Q: The target is a DUF5333 domain-containing protein from Tateyamaria: MRAMTMTMALILSLSAGAISAKPHLRDVPEVDGTLLAVGIADEIRKNCPAISARMVKALGVVRAVGARARALGYSDAEIDAYRKSDTEKARLRAQRDAYLAEAGATPGASDGYCRLGREEIEKGGQVGALLRMN

The starting binder is a nanobody, numbered sequentially along its chain: DVQLQESGGGLVQAGGSLRLSCAASGSLSFRGLAGWWRQAPGKEREFVARILNGLITSLADSVKGRFTISIDSAENTLALQMNRLKPEDTAVYYCFAIEEGKYWGQGTQVTVSS

A model of the two together, with the target as the first chain:
């Protein structure tokens, strides 16, 4: 898993875009994608009683994303603006909901959430790493 | 204005490989959810693979271990690498992308012969 994340980090080195400035945080996969993974995991655990969030790990992942953004040259103000942006929150929620819907997890249908949660845990990716079976 | 264009389909012998590509034009990108569905003759469209944010991937059980989904951000293309193809993989393959609406490609035929 971390090797795949490192591959995505290479995409972030878009030539340290001094000419175009560094990309907006929404275009930094290891930042934006991690927040998406957390949001997907949170929706799964809220809608599937058989699955719990790994809360300590989730907090660590969120902290590490902030630290990684700073290491990539983003200021605390840039990170805070991204995190608190209503526009970015709405975009992330829409992407989360599209992923859930495409996977067959819709409001009121806990079976879809539980099936997805089990698949994510078995797959061992970013979402599954934040979850555990009860 | 905005559209998705598949390429890379064709005829291949069982056990062979194909790489499908899906190019996005206009302001459409693969930063959101994107993926592939397929439709065999006389069957309903079925899920093949999806990728979210270039990072979170999922594949149908029938293709796990054989297919890989990826995005090339520089070329603004979505790819599906298909290895160890079987006759039952014969179908029209459609790419899709979701940003503020759902977009579908026109489809590309993949035919796997024994």
């Amino acid at each position: 898993m971390r090797a795949m994340t490192m591959t995505m980090a290479l995409i972030l080195s878009l030539s340290a875009g001094a000419i175009s400035a560094k990309p907006h945080l929404r275009d930094v996969p290891e930042v934006d994608g991690t927040l998406l993974a957390v949001g997907i995991a949170d929706e799964i655990r809220k809608n599937c009683p058989a699955i719990s969030a790994r809360m300590v790990k989730a907090l660590g992942v969120v902290r590490a994303v902030g630290a990684r953004a700073r290491a990539l040259g983003y200021s605390d103000a840039e990170i805070d603006a991204y995190r608190k942006s209503d526009t970015e929150k709405a975009r992330l929620r829409a992407q989360r909901d599209a992923y859930l819907a495409e996977a067959g997890a819709t409001p009121g249908a806990s079976d879809g959430y539980c099936r997805l949660g089990r698949e994510e845990i078995e797959k061992g990716g970013q979402v599954g790493a934040l979850l555990r079976m009860n | 204005d905005v559209q998705l264009q598949e390429s890379g389909g064709g005829l291949v012998q069982a056990g062979g490989s194909l790489r499908l590509s899906c190019a996005a034009s206009g302001s459409l990108s693969f930063r959101g959810l994107a993926g592939w569905w397929r439709q065999a003759p006389g069957k309903e469209r079925e899920f093949v693979a999806r990728i979210l944010n270039g990072l979170i991937t999922s594949l149908a059980d029938s293709v796990k271990g054989r297919f890989t989904i990826s995005i090339d951000s520089a070329e603004n293309t979505l790819a599906l690498q298909m290895n160890r193809l079987k006759p039952e993989d014969t179908a029209v393959y459609y790419c899709f992308a979701i940003e503020e609406g759902k977009y579908w490609g026109q489809g590309t035929q993949v035919t796997v012969s024994s």

A: All structures and outcomes here are computed, and none has been confirmed by experiment.

Q: What does L55H+K102S do to the nanobody?

A: Predicted affinity is far lower, and no reliable binding pose emerges. The binder's Leu55, in CDR2, only grazes target Pro29, Gly33 and Gln126, but its CDR3 Lys102 forms a salt bridge with target Glu102. Serine cannot supply that charge, which may matter, though either mutation could be responsible.

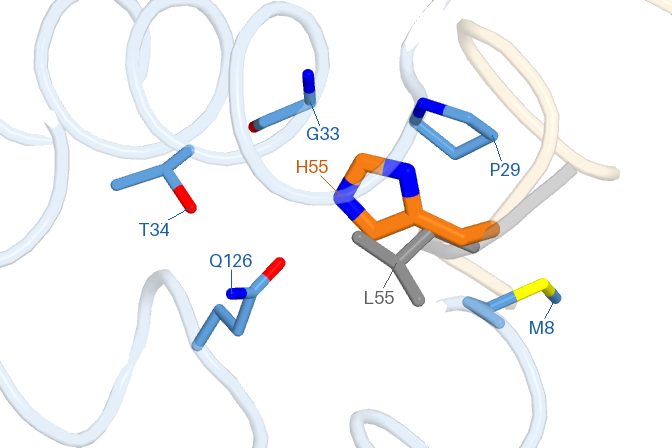
L55H laid onto the parent's pose near target Pro29, Gly33 and Gln126, with the old side chain gray, the new one orange and target residues blue. Throughout, dashed lines are the polar contacts of just the one model drawn; only those that persist from model to model count as bonds in the text.

Q: What about G32N+R50K+L52I?

A: The modelled interaction gets much weaker, with no settled pose. In the parent sequence, CDR1 Gly32 brushes target Gln95, while in CDR2 Arg50 lies against target Tyr99, Glu102 and Ala103, and Leu52 against Leu36 and Tyr99. The CDR2 swaps conserve charge and hydrophobicity, so shape may matter, but Asn32 is also a suspect.

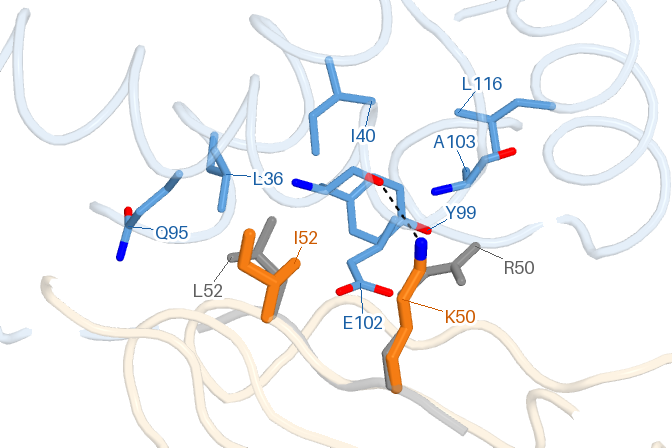
R50K and L52I with target Leu36, Tyr99, Glu102 and Ala103.

Q: How does L33I+S58T+F96W fare?

A: It is predicted to be strongly deleterious, and its placement becomes uncertain. The binder's Leu33 rests on target Ala98, Tyr99 and Glu102, Phe96 also meets Glu102, and Ser58 skims Tyr99 and Lys123. Different branching at 33 or a larger ring at 96 might disturb a close fit.

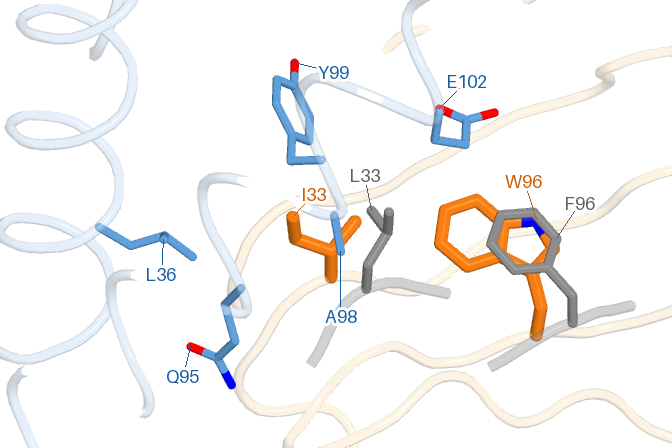
L33I and F96W beside target Ala98, Tyr99 and Glu102.

Q: And S58Q+I98L?

A: This variant is predicted to bind far more weakly and has no dependable pose. The binder's Ile98, in CDR3, contacts target Ala98, and leucine keeps its hydrophobic character. Glutamine at 58 may be too long for the space by target Tyr99 and Lys123, although the effects are not separated.

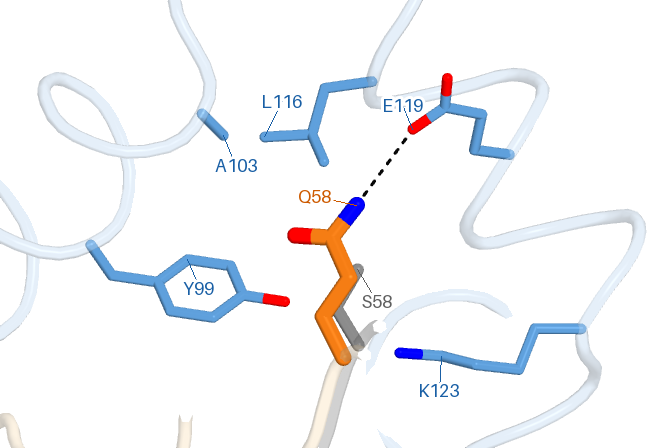
S58Q near target Tyr99 and Lys123.

Q: What happens with R31Y+R50I+G54M?

A: It is predicted to destabilize the complex severely, leaving the pose unresolved. Both binder arginines give way to uncharged residues, which rules out Arg31's salt bridge with target Asp27 and may spoil Arg50's fit beside target Glu102. Gly54 has no consistent contact to lose.

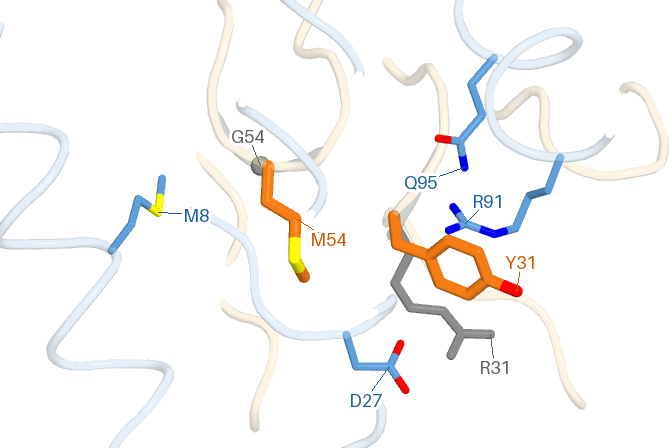
R31Y and G54M laid onto the parent's pose, with target Met8, Asp27, Arg91 and Gln95.

Q: What does G32K do alone?

A: Predicted affinity falls sharply, and the nanobody cannot be placed with confidence. Its Gly32 hardly reaches target Gln95, so lost contacts explain little. Glycine allows backbone angles that other residues disfavor, and CDR1 may benefit from that freedom.

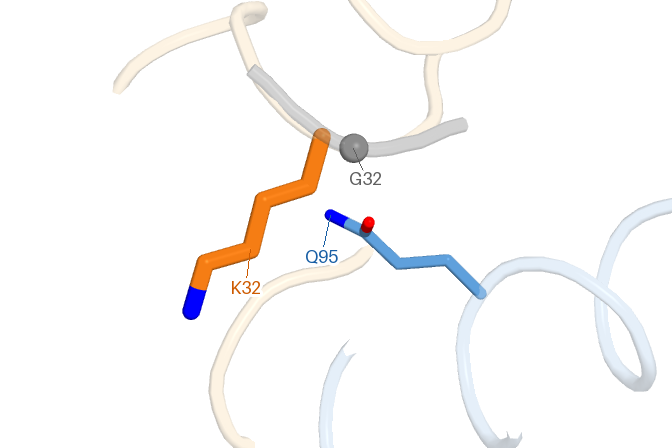
G32K beside target Gln95.

Q: How about R31K+A34S?

A: This pair is predicted to be neutral. The binder's Lys31 keeps the salt bridge with target Asp27 and sheds arginine's close approach to the like-charged target Arg26. Position 34 makes no lasting contact either way, and binder Asn53 loses a hydrogen bond to the backbone of target Gly33. The parent sequence is unchanged.

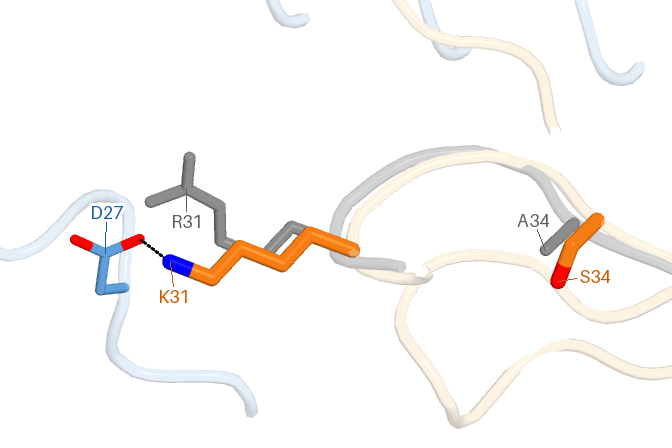
R31K and A34S, with target Asp27.

Q: What comes of G54S+I56L+I98L?

A: The modelled interaction gets weaker. The binder's Ile56 touches target Ala37, Tyr99 and Val127, whereas leucine retains only Ala37, suggesting that isoleucine's branching suits this hydrophobic patch. Binder Ser54 finds no partner, Leu98 still meets target Ala98, and Asn53 again loses its bond to target Gly33.

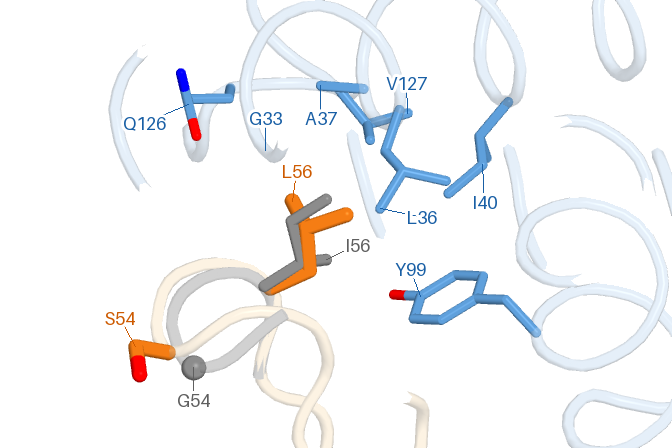
I56L and G54S with target Ala37, Tyr99 and Val127.

Q: And G54Q?

A: Predicted affinity is higher. Glutamine reaches target Pro29, which glycine could not hold, and the neighbors appear to settle in. Binder Arg31 gains a backbone hydrogen bond to target Gln95, Leu52 also meets Gln95, and Ile56 meets target Leu36. These gains seem to outweigh losing Asn53's bond to target Gly33. The variant becomes the parent sequence.

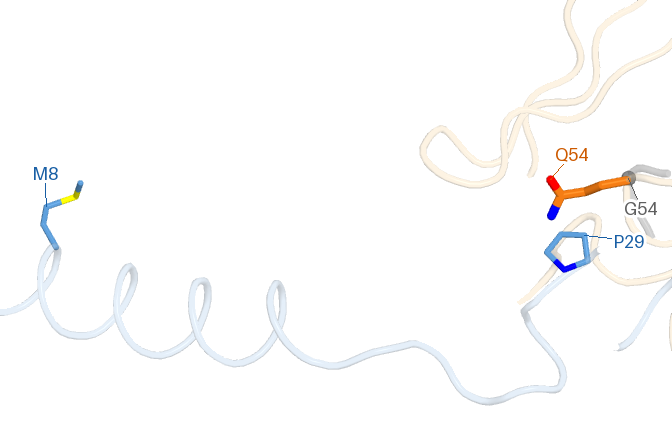
G54Q with target Met8 and Pro29.

Q: What is the effect of L52E+N53H?

A: Binding is predicted to be much weaker, without a trustworthy pose. The binder's Leu52 sits against target Leu36, Gln95 and Tyr99, a largely hydrophobic setting where a charge is probably costly. Histidine also replaces Asn53, which hydrogen-bonds to target Asp32 and nestles against Gly33 and Leu36.

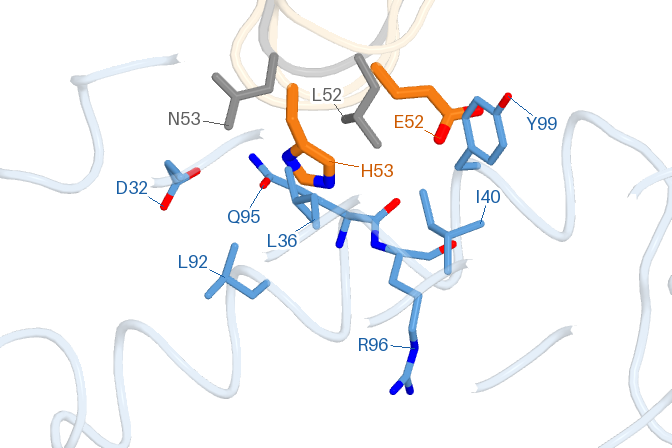
N53H and L52E laid onto the parent's pose near target Asp32, Leu36 and Tyr99.

Q: What about G32A?

A: It is predicted to be highly deleterious, and the pose is again uncertain. Only a methyl group is added near target Gln95, so lysine's length and charge are not needed to upset this binder position. An effect on loop shape is plausible, but the contacts do not show it.

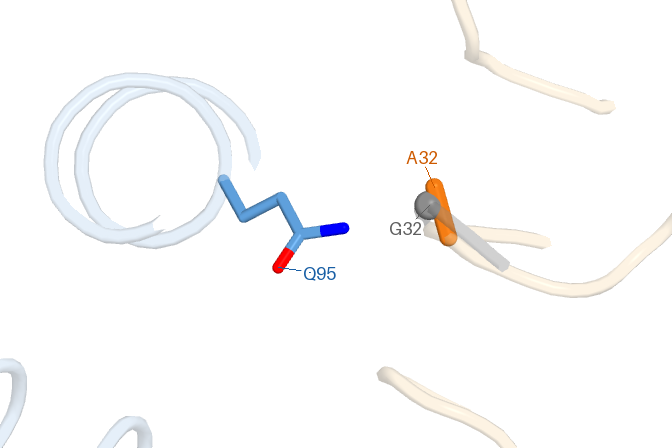
G32A next to target Gln95.

Q: How does R31K+N53G+L55S compare?

A: Predicted affinity is about the same, so the parent sequence stays. Binder Lys31 holds target Asp27 but lacks the backbone bond to Gln95. Gly53 gives up the hydrogen bond to target Asp32, while Ser55 trades nonpolar contact for a hydrogen bond to target Gln126. Losses and gains may cancel, and Asn53 appears dispensable in this combination.

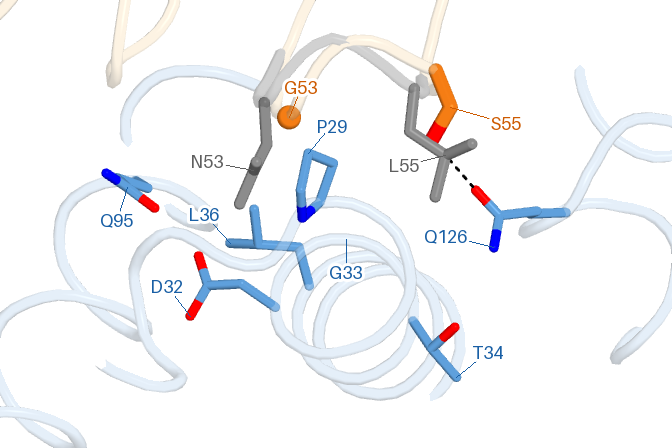
N53G and L55S with target Asp32, Gly33 and Gln126.

Q: What does R50Y+N53Y do?

A: The modelled interaction weakens greatly, and no convincing pose remains. Bulky rings replace the binder's Arg50, against target Tyr99 and Ala103, and Asn53, against target Asp32, Gly33 and Leu36. Since glycine is tolerated at 53, crowding seems likelier there than harm from a missing hydrogen bond, though Tyr50 could account for the result.

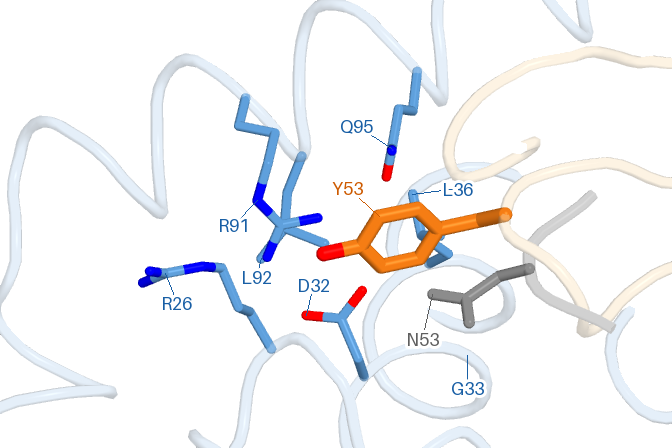
N53Y laid onto the parent's pose near target Asp32, Gly33 and Leu36.

Q: And R50N+L55I?

A: These are predicted to destabilize the complex greatly, with no clear pose. Asparagine lacks the reach and charge of binder Arg50, and isoleucine reshapes the side chain facing target Gly33 and Gln126. Every replacement of Arg50 accompanies a large predicted loss, although always alongside other mutations.

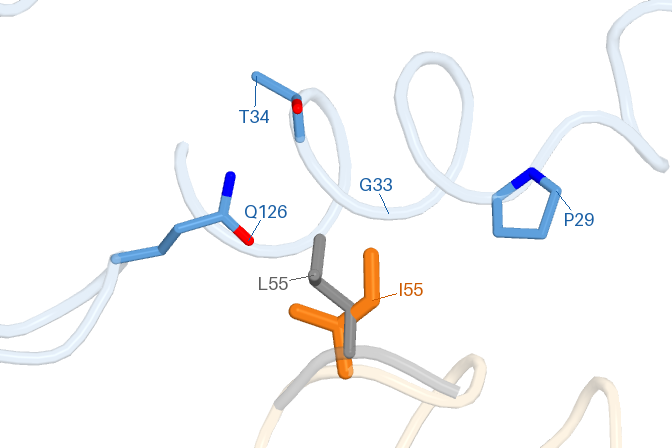
L55I near target Pro29, Gly33 and Gln126.

Q: What happens with G32Q+T57Q+I98N?

A: The variant is predicted to bind more weakly. Binder Gln32 leans on target Gln95, so a side chain can fit here, but the contacts to Gln95 from Arg31 and Leu52 disappear, as does Ile56's to target Leu36. Polar Asn98 only grazes target Ala98, and Gln57 keeps the backbone hydrogen bond to target Lys123. New bonds from binder Ser58 to target Tyr99 and Lys123, and closer contact between Trp37 and target Glu102, apparently do not compensate.

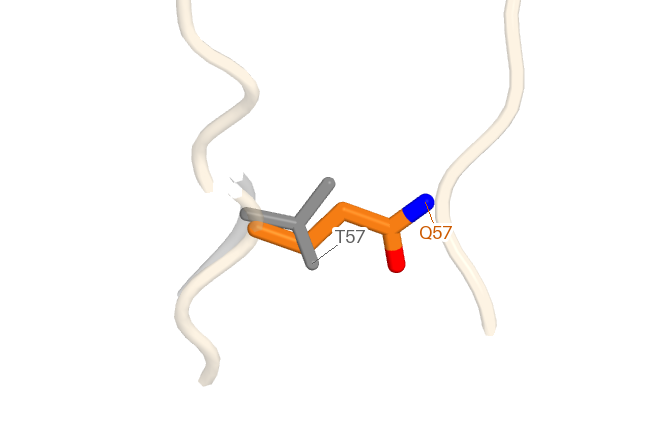
T57Q, with no target residue close enough to be drawn.

Q: How does L55F+S58T fare?

A: The modelled interaction gets stronger. The binder's Phe55 keeps leucine's contacts with target Gly33 and Gln126 and spreads onto Pro29 and Glu30, as a broad ring can. Thr58 hydrogen-bonds to target Tyr99 and Lys123, which the parent's serine only skims. Binder Asn53 gains a hydrogen bond to target Gln95, while Ile56 leaves target Leu36. Either mutation may contribute, and both enter the parent sequence.

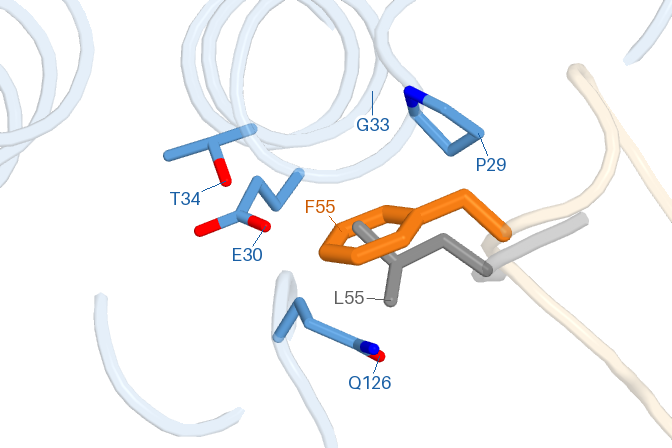
L55F with target Pro29, Glu30, Gly33 and Gln126.

Q: What about R31K+T57I+I98V?

A: This set is predicted to be beneficial and is carried forward. Binder Lys31 preserves the salt bridge with target Asp27, and Ile57 the backbone bond to Lys123. Val98 sits snugly against target Ala98, which Ile98 only brushes in this parent. Binder Phe55 adds a backbone hydrogen bond to target Gln126 and Trp37 closes on target Glu102, while the bonds from positions 31 and 53 to target Gln95 vanish. R31K appears in neutral variants too, hinting that the other mutations matter more, but none is isolated.

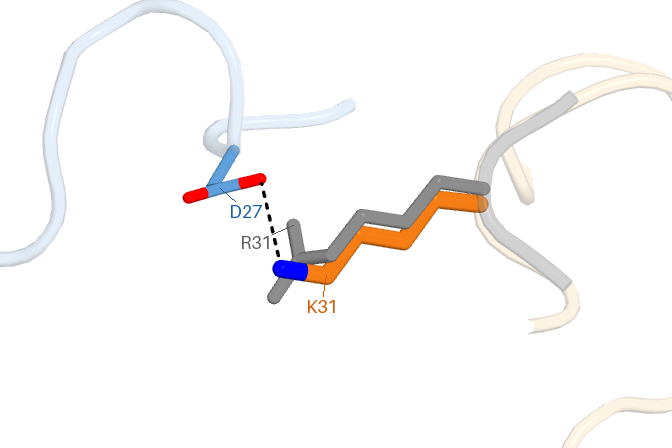
R31K beside target Asp27.

Q: Which design is best overall?

A: The one combining R31K+G54Q+L55F+T57I+S58T+I98V, which has a confidently modelled interface and is predicted to bind far more tightly than the start: DVQLQESGGGLVQAGGSLRLSCAASGSLSFKGLAGWWRQAPGKEREFVARILNQFIITLADSVKGRFTISIDSAENTLALQMNRLKPEDTAVYYCFAVEEGKYWGQGTQVTVSS

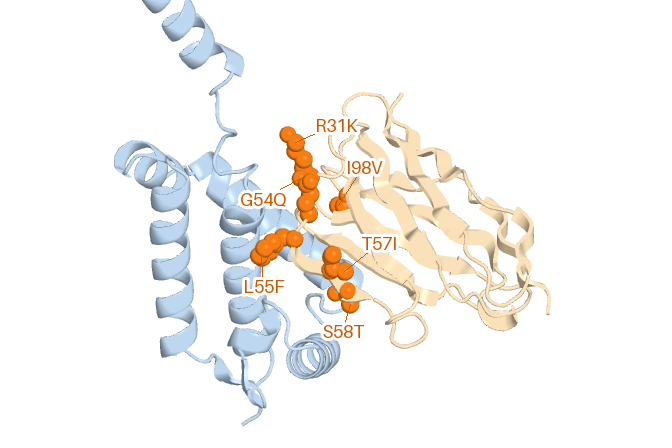
The final complex, with the target pale blue, the binder pale orange and the mutated side chains as orange spheres.

Q: What does this target want from a binder?

A: The predictions favor hydrophobic cover for target Leu36, Ala37, Ala98 and Tyr99, supplied by binder Leu33, Leu52, Ile56 and Val98. They favor positive charges at binder 31 and 102, paired with target Asp27 and Glu102. That glutamate also meets binder Phe96 and hydrogen-bonds to framework Trp37.

Along CDR2, they favor Arg50 against target Tyr99 and Ala103, a compact residue at 53 by Asp32, glutamine at 54 reaching Pro29, and phenylalanine at 55 spanning Pro29 to Gln126. A small hydroxyl side chain at 58 can bond to target Tyr99 and Lys123. Position 57 binds through its backbone, so its side chain seems freer to vary.

The clearest thing to avoid is replacing binder Gly32, where single mutations bring large predicted losses. On the less certain evidence of combined mutations, the predictions also disfavor replacing Arg50, putting a charge at 52 or a ring at 53, swapping Ile56 for leucine, and removing the positive charge at 31 or 102.